Client: The target is an ArsR family transcriptional regulator from Actinomycetes, possibly just one domain: MVKYSDGLDGVATALANRGRRQVVSRLQRGAATSSQLAAELGIGLPALHKHLTVLAGAELIDSRKTGRVVTHRLRREPLRRYDDWLAARSGFWTEQLDALAGAFGDPAPERKQPK

The starting design is a 71-residue minibinder: SLPPEEIAEQIIDQLEIIPDDPEVQAAIEEFQEALEEYQAEGGNDPKLKKRVKKALRRLKKAVERYYRKRQ

In silico complex, binder last:
């Protein structure tokens, strides 16, 4: 148990990997089987299972077996708590979007520098 | 430093997950369409660049509304 003592550290760790973010993004659109996730992400089942293990440990997914098929579903509560923490840091997303808008601005500093 | 389109990808990946809101998602789609058109033109058309920046302002406002609603 390190840092946040709850699930915030677990969520942050789970989302630090692009493959795991892609799994979460896909599950935002609805439940999916392991085979569907592997095919859509273009990865093998062993790599997918590693992602699913980390996501399950962060309580970001529920997995349910019906017959021979395992279906995974996003759990939104831990993600919502993580989002609330980010939002409490005042302007986090809007600052990132402003920086992105600046990146599409002019790279010529002398033209844009001083106001 | 990263090209603006790669920076956009990183930010959008997280926005699609974290602010789970139809208005935000629609604004993301609008931004991505504007960006694709700008890139298809070669990334130098000032009018298309303005459209990308306008779409970003709209996305920013959608995100601000989303978080305001959660208070």
């Amino acid at each position: 148990m390190v840092k946040y003592s709850d699930g915030l550290d677990g969520v942050a760790t789970a989302l630090a990997n692009r493959g795991r973010r892609q799994v979460v993004s896909r599950l935002q659109r609805g439940a999916a089987t392991s085979s569907q996730l592997a095919a859509e992400l273009g990865i093998g089942l062993p790599a997918l299972h590693k992602h699913l293990t980390v996501l399950a440990g962060a309580e970001l997914i529920d997995s349910r077996k019906t017959g021979r098929v395992v279906t995974h579903r996003l759990r939104r509560e831990p993600l919502r708590r993580y989002d609330d923490w980010l939002a409490a840091r005042s302007g986090f997303w809007t600052e990132q979007l402003d920086a992105l808008a600046g990146a599409f601005g002019d790279p010529a500093p002398e033209r844009k520098q001083p106001k | 430093s990263l090209p603006p389109e790669e920076i956009a990808e990183q930010i959008i990946d997280q926005l699609e997950i974290i602010p789970d809101d139809p208005e935000v998602q629609a604004a993301i789609e609008e931004f991505q369409e504007a960006l694709e058109e700008y890139q298809a033109e070669g990334g130098n058309d000032p009018k298309l660049k303005k459209r990308v920046k306008k779409a970003l302002r709209r996305l920013k406002k959608a995100v601000e509304r989303y978080y305001r609603k959660r208070q």

How does it sit?

Consultant: Its first and third helices lie along target W93, L97, L100 and F104, with the second also reaching F104. Binder I17 and I18 meet a patch around target L79, and salt bridges line the edges. All structures and binding effects here are computed predictions, not measurements.

Client: If we change binder K to R at position 50 and R to L at position 57, do we lose affinity?

Consultant: Yes, predicted affinity falls, and no reliable pose emerges. Neither third-helix residue touches the target steadily beforehand, so contacts don't explain it.

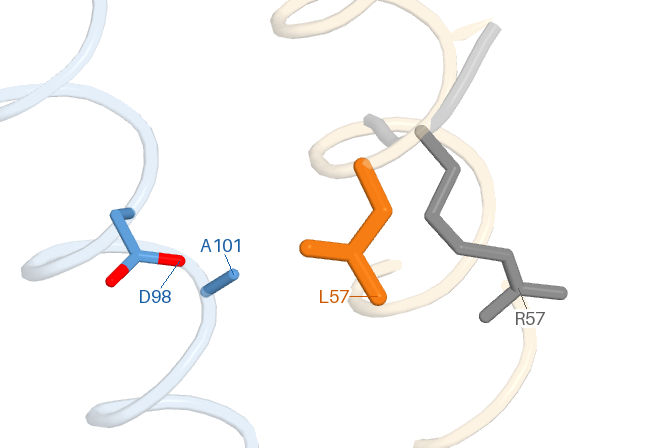
R to L at position 57 near target D98 and A101, with old side chains gray, new ones orange and target residues blue. Throughout, dashed lines are the polar contacts of just the one model drawn; some don't hold up in repeat predictions, and the text doesn't count them.

Client: Rank E to D at position 9, Y to F at 38 and L to S at 56 against the start.

Consultant: The start is predicted to bind more strongly; the mutant's placement is uncertain. Binder E9 pairs with target R18, Y38 touches F104, and L56 covers L100, A101 and F104. Small, polar serine probably suits that greasy patch poorly, though any replacement could contribute.

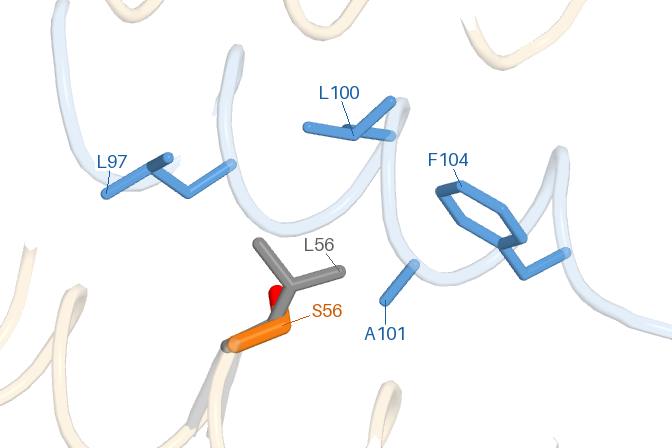
L to S at position 56, laid onto the earlier pose, with target L97, L100, A101 and F104.

Client: What follows from Q to I at position 14 and K to R at both 49 and 50?

Consultant: Improvement, as predicted, making this the best design so far. Position 14 still meets target W93, whose ring may prefer nonpolar isoleucine. Position 49 keeps target F104, 50 stays clear, and binder E64 gains a hydrogen bond to target T94. Credit can't be divided.

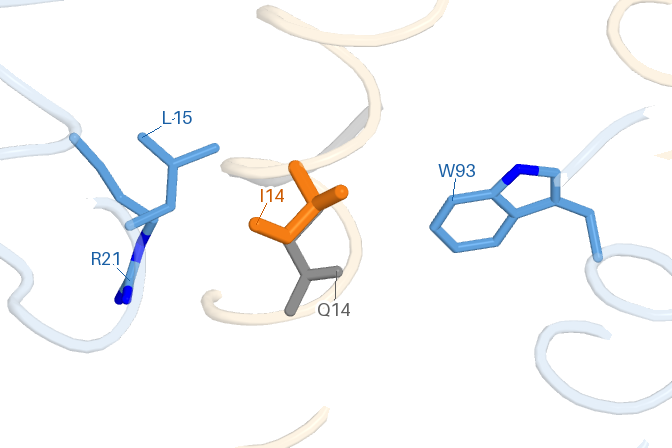
Q to I at position 14, with target L15, R21 and W93.

Client: Evaluate L to N at position 56 with Y to F at 67: better, worse or equivalent?

Consultant: A far worse predicted binder, with no dependable pose. Asparagine again makes position 56 polar, while phenylalanine lacks the hydroxyl available for binder Y67's hydrogen bonds to target D83 and W93. Either might matter.

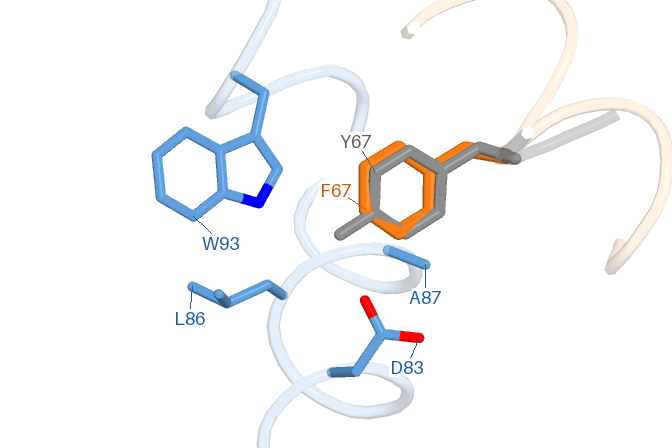
Y to F at position 67, with target D83, L86, A87 and W93.

Client: Do we lose affinity with I to V at position 7 and I to Q at 17?

Consultant: Yes, predicted affinity falls sharply, leaving the pose unresolved. Binder I7 rests on target L100, and I17 nestles among target L15, R21, V24 and L79. Glutamine probably fits that largely nonpolar site badly, and valine shortens the reach at 7.

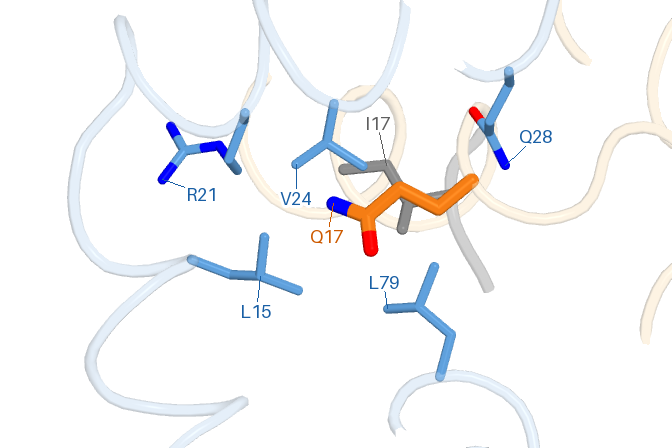
I to Q at position 17, laid onto the earlier pose, with target L15, R21, V24, Q28 and L79.

Client: How does F to Y at position 31 with L to V at 35 rank against the best design so far?

Consultant: They look equivalent in the predictions, so neither replacement stays. Both second-helix positions seem peripheral: 31 only grazes the target either way, and valine at 35 loosens contact with target F104.

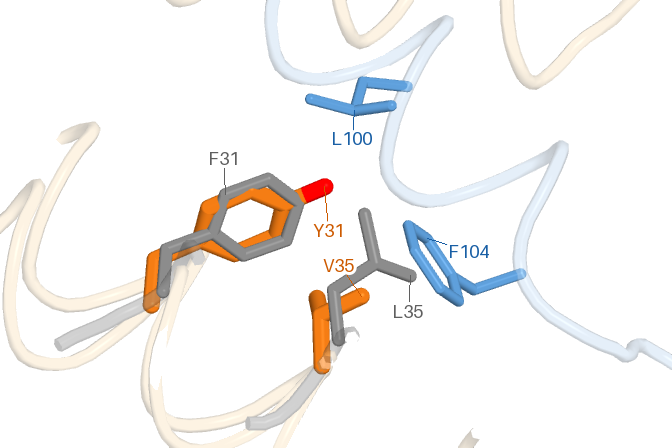
F to Y at position 31 and L to V at 35, with target L100 and F104.

Client: A verdict on P to I at position 19 with R to K at 70?

Consultant: Improvement is predicted, and both carry forward. Binder K70 keeps the salt bridges to target D83 and D84 and adds packing against them and A87. Loop residue I19 only brushes target D83 and W93. Lysine's closer fit may help, but isn't isolated.

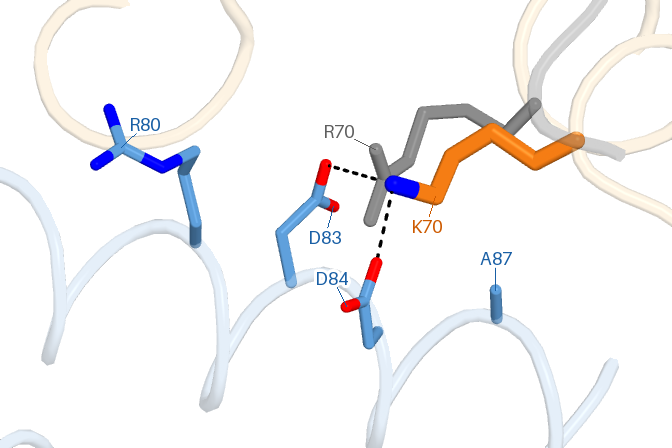
R to K at position 70, with target R80, D83, D84 and A87.

Client: Evaluate I to Y at position 14, R to M at 49 and K to L at 60.

Consultant: A worse binder, by prediction. Tyrosine adds a hydrogen bond to target L15's backbone, and methionine keeps target F104. But leucine at 60 gives up the salt bridge to target D98, a plausible cost.

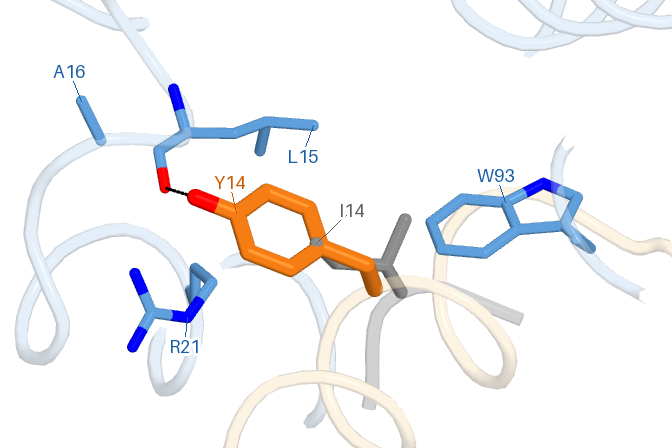
I to Y at position 14, with target L15, A16, R21 and W93.

Client: Does affinity drop with E to I at position 5, L to Q at 35 and K to V at 53?

Consultant: No, predicted affinity holds, but nothing is adopted. Positions 5 and 35 ease away from target F104, while valine at 53 keeps it and loses target G105. These edge contacts appear forgiving.

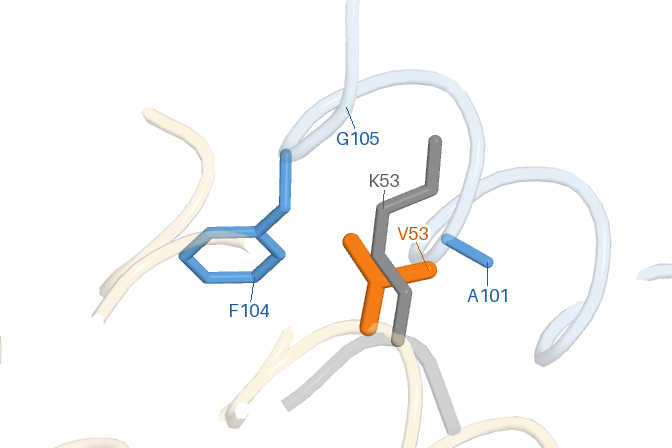
K to V at position 53, with target A101, F104 and G105.

Client: Rank I to S at position 11, R to F at 49 and Y to R at 66 against the best design so far.

Consultant: The mutant is predicted to bind less strongly. Serine abandons binder I11's packing on target Q96 and L100. Phenylalanine retains target F104, and arginine trades a hydrogen bond for a salt bridge with target D83, apparently without compensating.

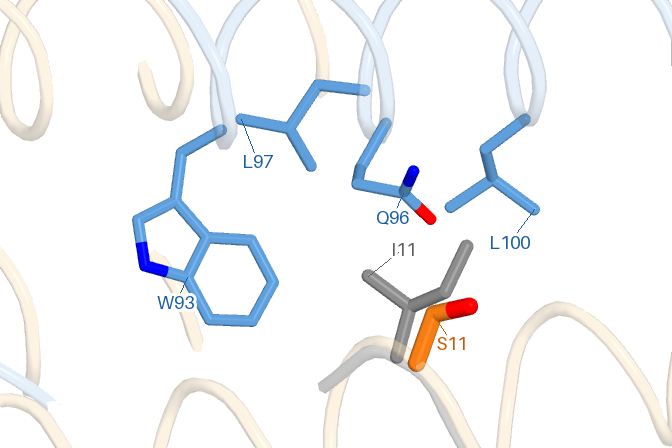
I to S at position 11, with target W93, Q96, L97 and L100.

Client: A verdict on I to Y at position 17, E to Q at 64 and Y to M at 67?

Consultant: Decline, a large predicted one, without a trustworthy pose. Tyrosine may overfill binder I17's site beside target V24 and L79. Methionine also forfeits binder Y67's hydrogen bonds, whereas E64 has little contact to lose.

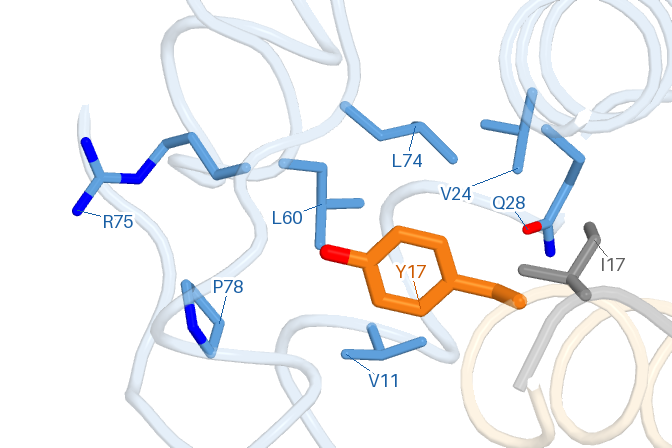
I to Y at position 17, with target V11, V24, Q28, L60, L74, R75 and P78.

Client: Evaluate A to L at position 8 with I to Y at 18.

Consultant: Far worse in the predictions, and its placement is unclear. Binder A8 sits against target L100, and I18 against target Y82. Both replacements add bulk, so crowding is plausible.

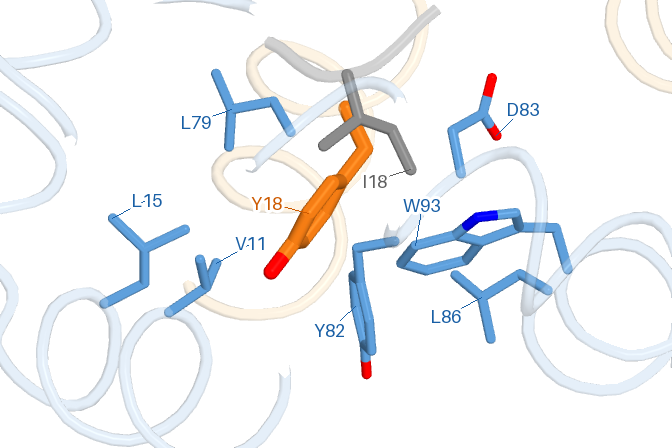
I to Y at position 18, with target V11, L15, L79, Y82, D83, L86 and W93.

Client: Do we lose affinity with I to W at position 18, R to W at 49 and E to L at 64?

Consultant: Yes, modelled affinity drops steeply. Binder W18 reaches well beyond target Y82, including V11, L86 and W93, while W49 and L64 meet target F104 and T94. Yet binder I11, Y38 and V63 lose contacts, suggesting that the bulk disturbs the wider fit.

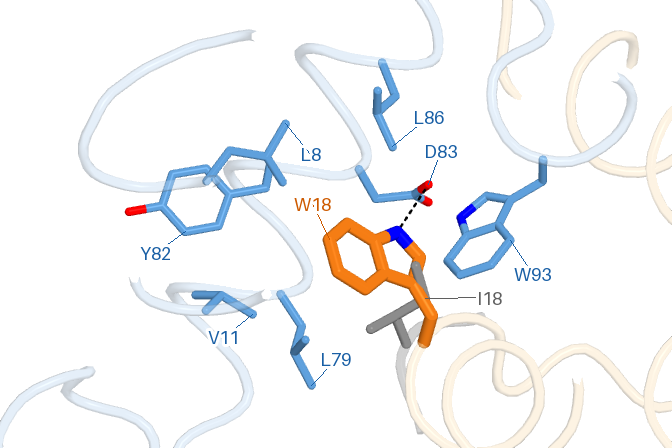
I to W at position 18, with target L8, V11, L79, Y82, D83, L86 and W93.

Client: Rank I to L at position 18 with L to V at 56 against the best design so far.

Consultant: The mutant appears stronger in the predictions and takes its place. Binder L18 adds target L79 and D83 to Y82. Binder V56 exchanges target F104 for L97, keeping L100 and A101. Both stay aliphatic, so refined shape probably helps, though neither is tested alone.

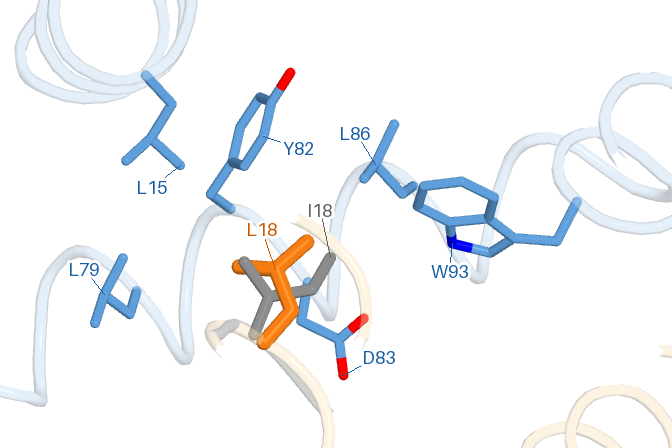
I to L at position 18, with target L15, L79, Y82, D83, L86 and W93.

Client: A verdict on D to H at position 13 with I to A at 19?

Consultant: Decline is predicted. Histidine hydrogen-bonds to target R21 and S25 but surrenders aspartate's salt bridge to R21, which may matter more, even though binder E9 picks one up. Position 19 has no lasting contact either way.

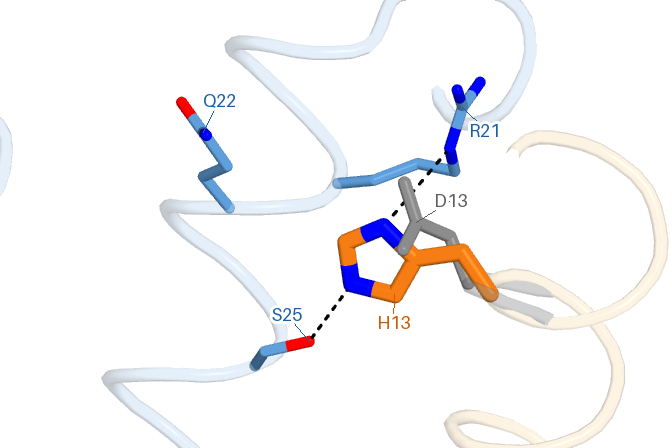
D to H at position 13, with target R21, Q22 and S25.

Client: Evaluate E to N at position 36 with Y to V at 67.

Consultant: Predicted equivalent, so neither is kept. Position 36 stays off the interface. Valine retains only target A87, losing the hydrogen bonds to D83 and W93, while binder E16 gains bonds to target S25 and Q28. Tyrosine thus seems dispensable here, so the earlier declines involving 67 may owe more to the accompanying replacements.

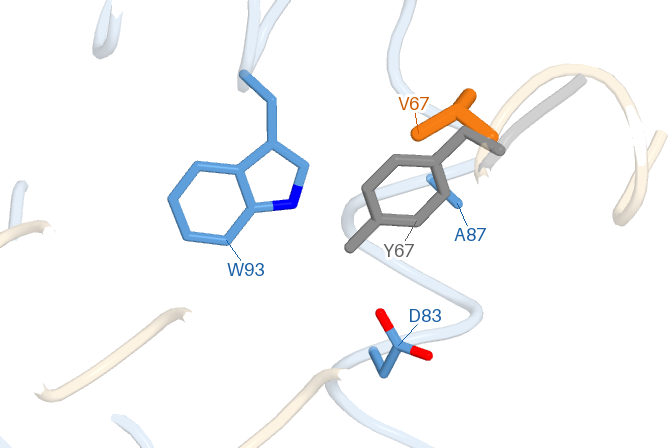
Y to V at position 67, with target D83, A87 and W93.

Client: Does L to Y at position 15 with I to L at 17 cost affinity?

Consultant: Yes, heavily, by prediction. Position 15 still touches target W93, but leucine at 17 shifts toward target L15 and S25, losing R21, L79 and the backbone hydrogen bond to Q28. Isoleucine's shape may matter, although tyrosine could share the blame.

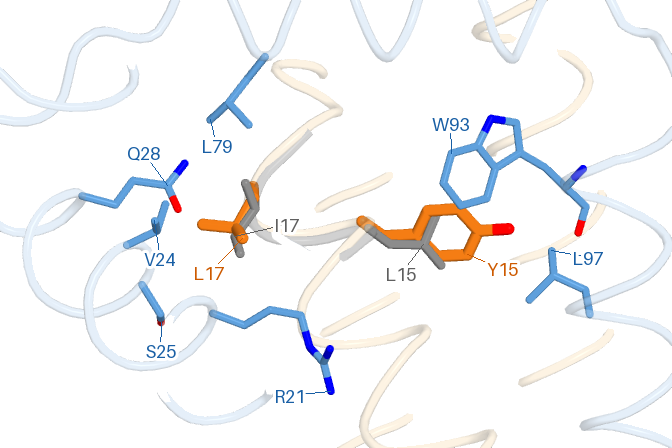
I to L at position 17 and L to Y at 15, with target R21, V24, S25, Q28, L79, W93 and L97.

Client: Which design is best overall?

Consultant: The one combining binder I14, L18, I19, R49, R50, V56 and K70. It has a confidently modelled interface and is predicted to bind far better than the start: SLPPEEIAEQIIDILEILIDDPEVQAAIEEFQEALEEYQAEGGNDPKLRRRVKKAVRRLKKAVERYYRKKQ

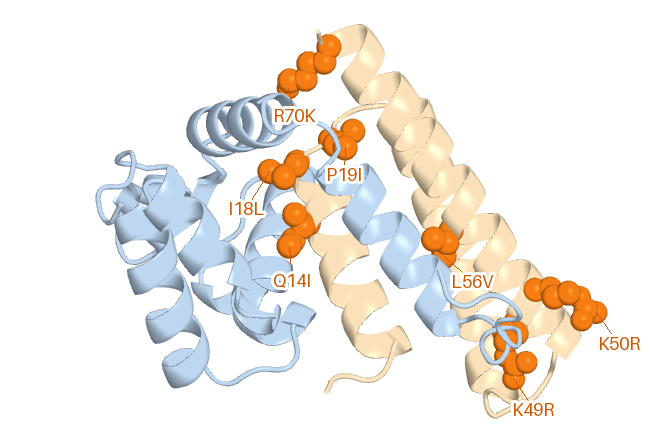
The final complex, target pale blue and binder pale orange, with side chains changed from the start as orange spheres.

Client: What does this target want from a binder?

Consultant: The predictions favor moderately sized aliphatic side chains on its nonpolar surfaces: binder I11, I14 and V56 along the target stretch from W93 to A101, and I17 and L18 around target L79. At the edges, they favor binder D13, K60 and K70 opposite target R21, D98 and the D83/D84 pair. Binder positions 31, 35, 53 and 67 look more tolerant.

They disfavor polar residues at 11 or 56, large aromatics at 18, and every replacement tried at 17. Since replacements always come in groups, each preference is an inference.